The starting design is a 67-residue minibinder with three helices, set against a type-4 uracil-DNA glycosylase from Rhodospirillales. All structures and outcomes here come from computational prediction, and none has been measured at the bench.

Target sequence: MTAEDWTRDELLAALTWQLDAGVDEAIGDIAIDSYQLSQKQSQVAQKASTPPQTVKPGAKAAAPTPPKVAAAKRVLQSFQKTLGEAQNLAGNAKSISELATALASFDGCALKKTAINTVFDPAPSQADLMIVMGAPRADEDREGKTVAGSNRKLLENMLTAIHLKIEEVYLSSCVFWRPPGDKKPTVNDLACCKPFIDRQIELISPKVLVLMGESTLRGLVDPDASLLRQRGKWMEYTPPNGESIPTIATFAPHMLLNTPRQKALAWQDLRAIKTKLS

Starting binder: MEELDELLEAMDKYVEEIRSPKNKEEKKEILEDFKDFMKMWVSDDPEERKELEKIKERFPRELERLA

Predicted starting complex, target first:
Amino acid sequence: MTAEDWTRDELLAALTWQLDAGVDEAIGDIAIDSYQLSQKQSQVAQKASTPPQTVKPGAKAAAPTPPKVAAAKRVLQSFQKTLGEAQNLAGNAKSISELATALASFDGCALKKTAINTVFDPAPSQADLMIVMGAPRADEDREGKTVAGSNRKLLENMLTAIHLKIEEVYLSSCVFWRPPGDKKPTVNDLACCKPFIDRQIELISPKVLVLMGESTLRGLVDPDASLLRQRGKWMEYTPPNGESIPTIATFAPHMLLNTPRQKALAWQDLRAIKTKLS
Amino acid sequence: MEELDELLEAMDKYVEEIRSPKNKEEKKEILEDFKDFMKMWVSDDPEERKELEKIKERFPRELERLA
Repeated sequence: MTAEDWTRDELLAALTWQLDAGVDEAIGDIAIDSYQLSQKQSQVAQKASTPPQTVKPGAKAAAPTPPKVAAAKRVLQSFQKTLGEAQNLAGNAKSISELATALASFDGCALKKTAINTVFDPAPSQADLMIVMGAPRADEDREGKTVAGSNRKLLENMLTAIHLKIEEVYLSSCVFWRPPGDKKPTVNDLACCKPFIDRQIELISPKVLVLMGESTLRGLVDPDASLLRQRGKWMEYTPPNGESIPTIATFAPHMLLNTPRQKALAWQDLRAIKTKLS
Repeated sequence: MEELDELLEAMDKYVEEIRSPKNKEEKKEILEDFKDFMKMWVSDDPEERKELEKIKERFPRELERLA
């Protein structure tokens, strides 16, 4: 047995404690693991600063129309037209199949220009649970699926842990195209996709909605939300033409693969989801 | 942090739960919760996967002995 194998077996022995009255020396020897392993003070993830800066909207123009104000107004009007187009296309779709066709015809999102595939799941047409995933990554883009690769394997196991099959769950993404370089979607990217996501929610009419990842939470609920503060808390999500749905945010599979410590928190969230579905 | 270290820390909480004053039905629920929790722990690293499978096989039995 190597030192690495000893460490595993010794930790298992410490957890499978034998209770004998007066065995003080054995407790002390087991403390080797607790002396070194009980420290929650090992590295904590560094707090990331948010990227900054909104333009201050309170600029009071005392003078008439600088050229920058006119250009900003034109950009805003162009984006408003894009949002209106997305809203019309999504709102006219009466089935998941029609919505997929409407999304395929929509060219207003810049992410579409660099992605290999649109990510949109055509089935199931009804589900008690709907999950909105974070932005597609390389495997999702290559396969045209909402979740693929190692992220899919972990999501399958997470759902199996609450006695669901992934085929019974409706999966969506906060944007339908992979961002270049796997960058976070912009506010405009999320806003362009939201009408289609809202229509998916209306058409699927799930009992429970799950938002995975911070971009998803910010895109659907609150652009200033923090996943760490909001995960695990029940909220209500009301799509424009549907009823309110119990909604919870949690970690996305890629976050859990990178930071296994978060799996214990995600398990709390999964149990809450299971209870809500019951 | 080591993925295994985080798992073992989470397992300590199950040991604490099973040792607390609880009836048999409550202890059975803790065991089933643990078995479901373990389904989330997977790894693409062959050595970690091997260790995870050993824990999944052995620890529910050890937790039952403590109940």

Binder helix 2 supplies much of the interface. Its M40 sits among target M158, K263, W267 and L270, while its D33, D36 and F37 also touch target W267. In the following loop, binder W41 rests on target P260 and K263. On helix 1, binder E3 forms a salt bridge with target K263, and binder L8 and M11 meet target L11 and L15, respectively. F59 on binder helix 3 also reaches target L15.

## Variant 1

With F37->R and K54->M, computed binding goes down. Binder F37 lies against target A264 and W267, whereas arginine keeps only W267, and its charge probably suits this nonpolar patch less well. The pose shifts, and binder Y14 loses its hydrogen bond to target W267. Binder position 54 makes no steady contact either way, though its effect is not isolated.

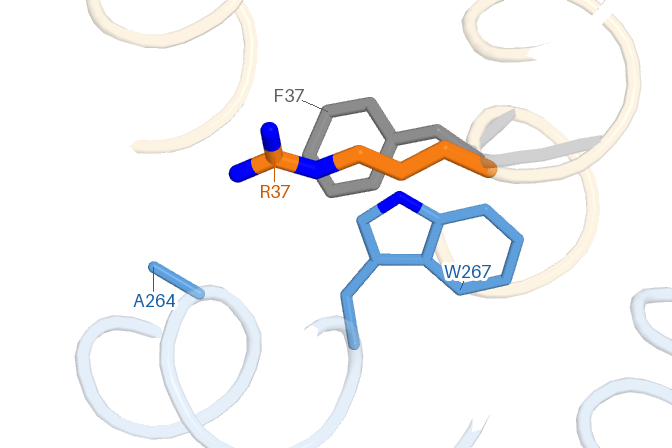
F37->R beside target A264 and W267, with the old binder laid onto the new pose (old side chain gray, new orange, target residues blue). Dashes in these pictures mark polar contacts in a single prediction; the text counts only contacts that most of the models share.

## Variant 2

V15->F, R19->Y and K54->D are predicted to diminish binding sharply. None of the original residues touches the target steadily, and the variant cannot be placed with confidence, so contacts do not explain the loss.

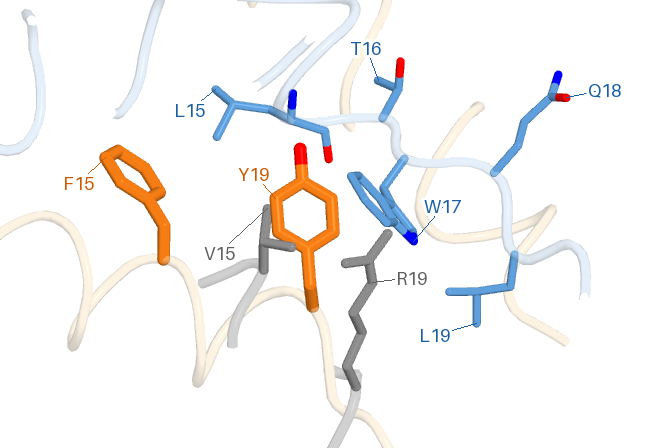
R19->Y and V15->F laid onto the earlier pose, near target L15, T16, W17, Q18 and L19.

## Variant 3

Computed binding falls steeply with L8->D, F37->L and E51->D. No reliable pose emerges. Aspartate puts a charge where binder L8 meets the nonpolar target L11, and leucine removes the binder ring lying against target W267. Either could be costly.

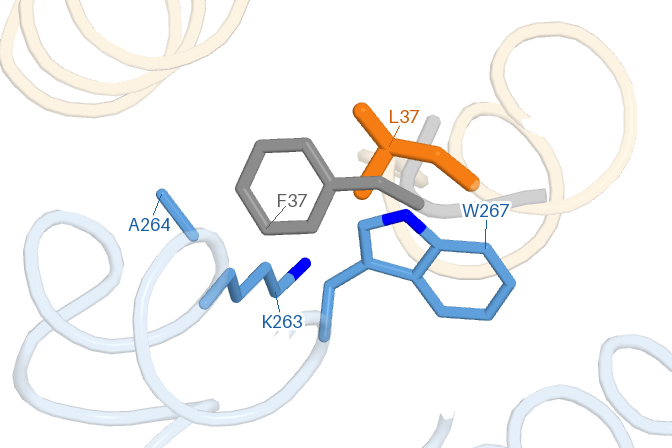
F37->L with target K263, A264 and W267.

## Variant 4

F37->L, K39->F and K54->Y send computed binding far down, leaving the pose uncertain. Besides losing its ring at 37, the binder trades a flexible lysine lying along target T160 and A161 for a rigid aromatic group. All three variants altering binder F37 fare worse, which suggests that it matters, although none changes it alone.

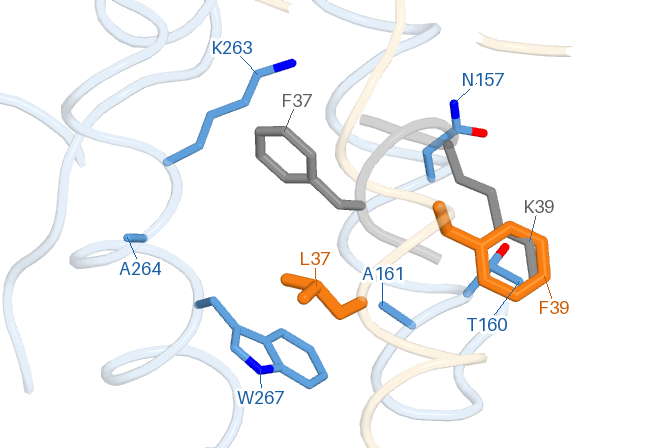
K39->F and F37->L with target N157, T160, A161, K263, A264 and W267.

## Variant 5

D33->W, W41->G and E51->L bring a large drop in predicted binding. There is no dependable pose to inspect, but tryptophan cannot keep the salt bridge from binder D33 to target R271. Nor can glycine replace the surface that binder W41 presents to target P260 and K263.

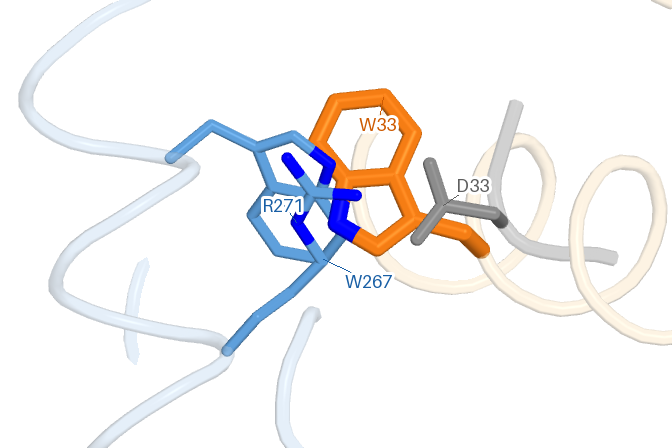
D33->W laid onto the earlier pose, beside target W267 and R271.

## Variant 6

With M11->H, R19->F and D33->Y, computed binding goes down heavily, and the starting design remains the current lead. The variant's placement is unresolved. Plausible costs include losing the binder acid that pairs with target R271 and putting a more polar side chain against target L15.

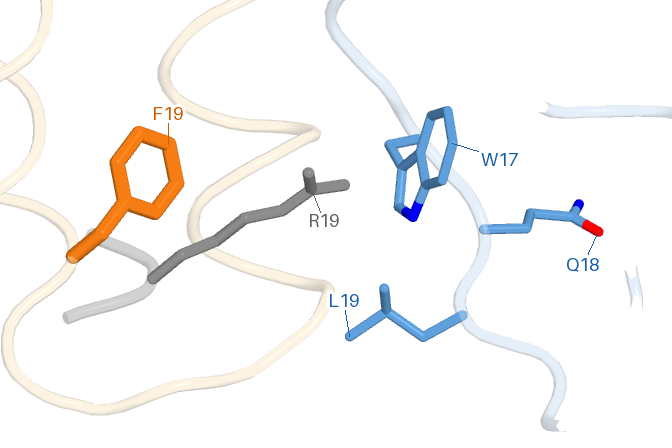
R19->F laid onto the earlier pose, near target W17, Q18 and L19.

## Variant 7

E9->I and D12->E are predicted to boost binding, and this variant becomes the current lead. Binder D12 has no steady contact, but glutamate, one methylene longer, reaches target L15. Binder position 9 has no regular partner before or after.

The pose also shifts: binder D5 gains a salt bridge to target R8, binder V15 meets target Q18, and binder L63 meets target L19. The benefit may come from this broader fit, and neither mutation can be credited alone.

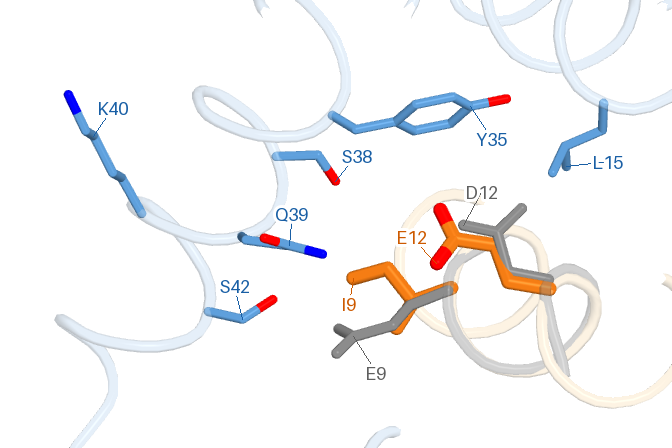
D12->E and E9->I with target L15, Y35, S38, Q39, K40 and S42.

## Variant 8

E6->L, L8->F and E12->D strongly diminish predicted binding relative to the new lead. Binder position 6 keeps target R261 but loses P260. Binder F8 touches target W6 instead of L11 and L12, and the restored binder D12 gives up target L15, only grazing Q18 and I27. The salt bridge to target R8 also disappears as the pose moves, suggesting that helix 1 sits less well.

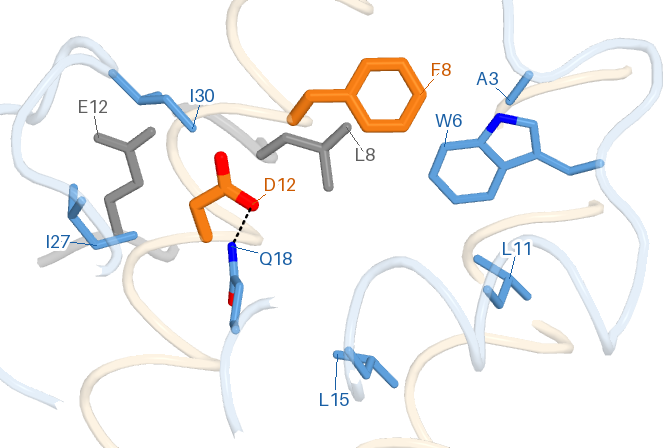
E12->D and L8->F among target residues including W6, L11, L15, Q18 and I27.

## Variant 9

A10->E and S20->N leave computed binding about level, and neither is kept. Binder E10 gains contact with target A264, while position 20 still has no steady partner. The pose shifts and binder Y14 loses its hydrogen bond to target W267, so gain and loss may cancel.

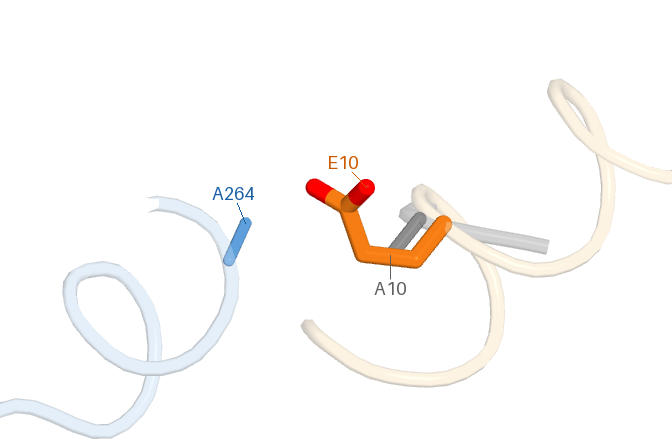
A10->E beside target A264, with the old binder laid onto the new pose.

## Variant 10

After M1->S and M40->F, computed binding goes down sharply. Binder M1 only brushes target R8, and serine makes no steady contact. Binder F40 keeps methionine's neighbours and adds target L154, L256 and A266, but loses the backbone hydrogen bond to target K263. Elsewhere, binder V15 leaves target Q18. The rigid ring may fit less comfortably than methionine despite touching more residues.

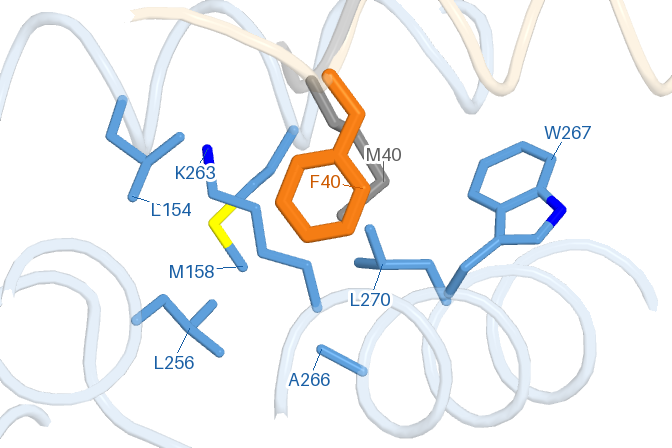
M40->F among target L154, M158, L256, K263, A266, W267 and L270.

## Variant 11

K39->F and M40->Y are predicted to diminish binding greatly. Binder position 39 trades target A161 for N157. Binder Y40 hydrogen-bonds to the backbone of target K263 but loses L270, and binder D33 comes away from target W267. A ring at 40 may again disturb the local fit, although the mutation at 39 could share responsibility.

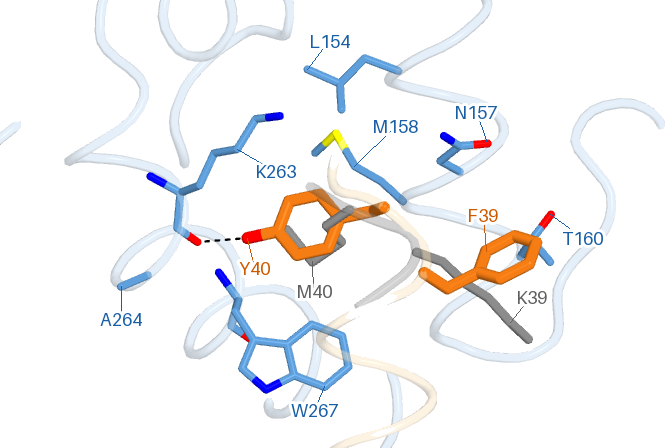
M40->Y and K39->F with target residues including N157, M158, T160, K263 and W267.

## Variant 12

R19->L with W41->M takes computed binding far below the current lead. In the lead, binder R19 lies against target Q18 and G22, and the shorter leucine holds neither. Binder M41 keeps target K263 but loses P260, perhaps for lack of tryptophan's broad face. In the shifted pose, helix 1 also sheds contacts with target R8 and L11.

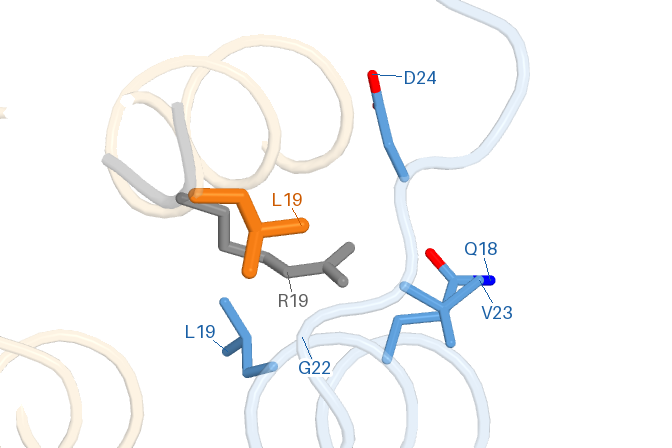
R19->L near target Q18, L19, G22, V23 and D24.

## Variant 13

Computed binding drops markedly with E6->W, V42->S and L63->W, and no trustworthy pose results. In the lead, binder E6 meets target P260 and R261, binder L63 meets target L19, and binder V42 skims target L154, N157 and K263. The tryptophans may crowd their sites, while serine offers less nonpolar surface than valine.

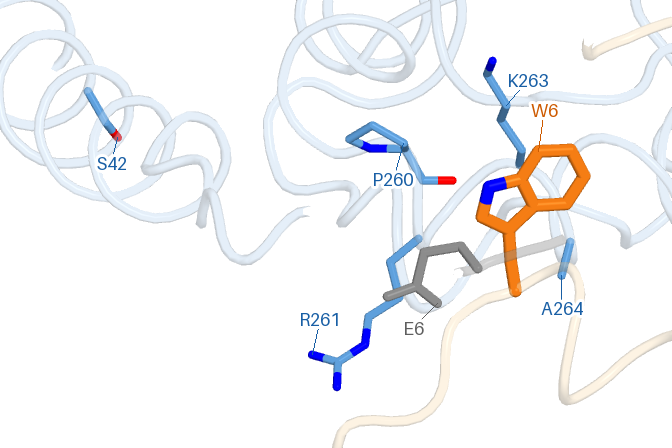
E6->W with target S42, P260, R261, K263 and A264.

## Variant 14

With M40->V and L63->I, predicted binding is essentially unchanged, so the current lead stays. Binder V40 loses target L270 but retains M158, W267 and K263, including the backbone hydrogen bond. Binder I63 only grazes target L19. As the pose moves, binder D33 loses its hydrogen bond to target W267, while binder I9 gains target E4 and L11, possibly in compensation. Position 40 seems to accept a smaller aliphatic side chain more readily than a ring.

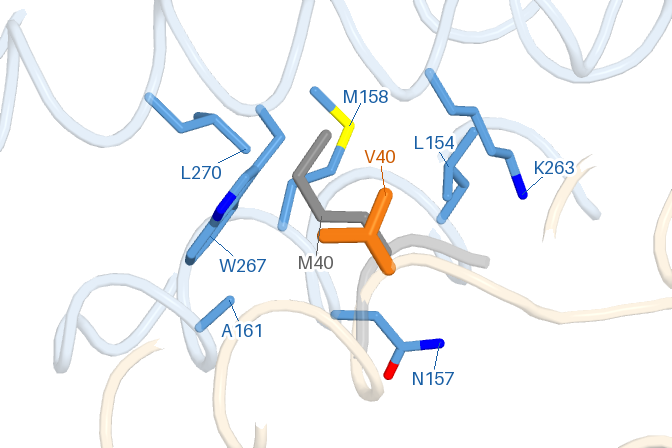
M40->V among target L154, N157, M158, A161, K263, W267 and L270.

## Variant 15

With D5->R, E6->Q and V42->I, computed binding goes up, and all three mutations are kept. Binder position 5 gives up its salt bridge to target R8, and the arginine instead hydrogen-bonds to the backbone of target E4 and W6. Binder Q6 keeps target P260 and R261. Binder I42 settles against target K153 and L154, where the smaller valine makes only glancing contact.

The pose shifts, adding a backbone hydrogen bond between binder K39 and target N157, while binder I55 and L63 leave target L12 and L19. The new hydrogen bonds and fuller packing plausibly outweigh the losses, but each mutation's share is unknown.

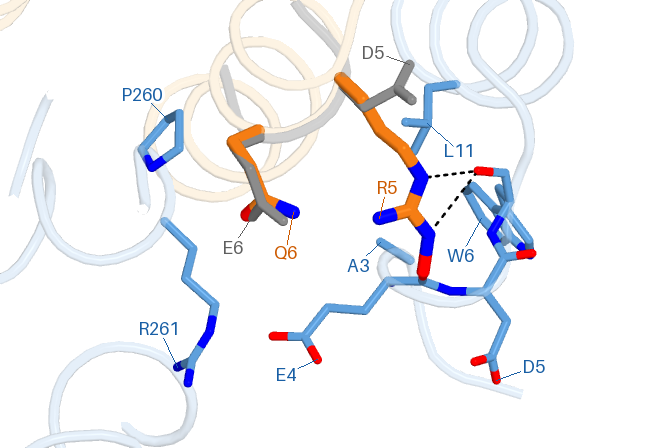
D5->R and E6->Q with target residues including E4, W6, P260 and R261, the old binder laid onto the new pose.

## The resulting design

The best design overall is variant 15, which carries D5->R, E6->Q, E9->I, D12->E and V42->I. It is predicted to bind better than the start, with a confidently modelled interface.

Final binder: MEELRQLLIAMEKYVEEIRSPKNKEEKKEILEDFKDFMKMWISDDPEERKELEKIKERFPRELERLA

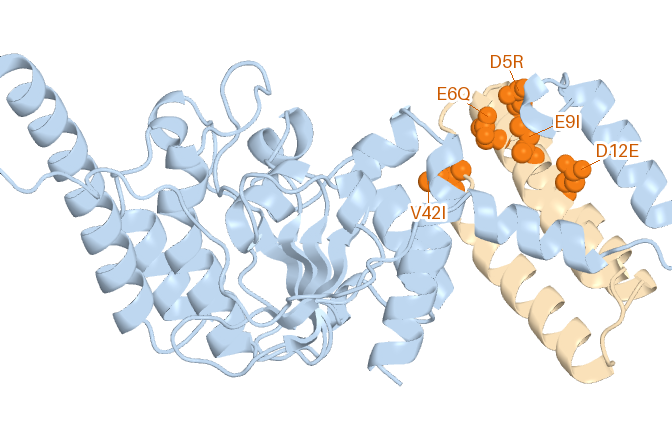
The final complex, with the target pale blue, the binder pale orange and side chains that differ from the start as orange spheres.

## What the predictions favor

Because every variant combines mutations, preferences at single positions are inferences. Around target W267, the predictions favor an acid at binder 33 to pair with target R271, phenylalanine at 37, and a nonaromatic, nonpolar residue at 40, where methionine works and valine appears tolerated. In the adjoining binder loop, they favor a broad ring at 41 against target P260 and isoleucine at 42 against target K153 and L154.

Along the target's N-terminal stretch, they favor leucine at binder 8 for the nonpolar patch at target L11 and L12, and glutamate at binder 12 to reach target L15. Binder 5 appears to suit a long hydrogen-bond donor, and binder 19 an arginine. The binder changes to avoid, all found in variants with weaker predicted binding, are aromatic rings at 19, 33, 39 or 40, an acid or a ring at 8, and the loss of F37 or W41.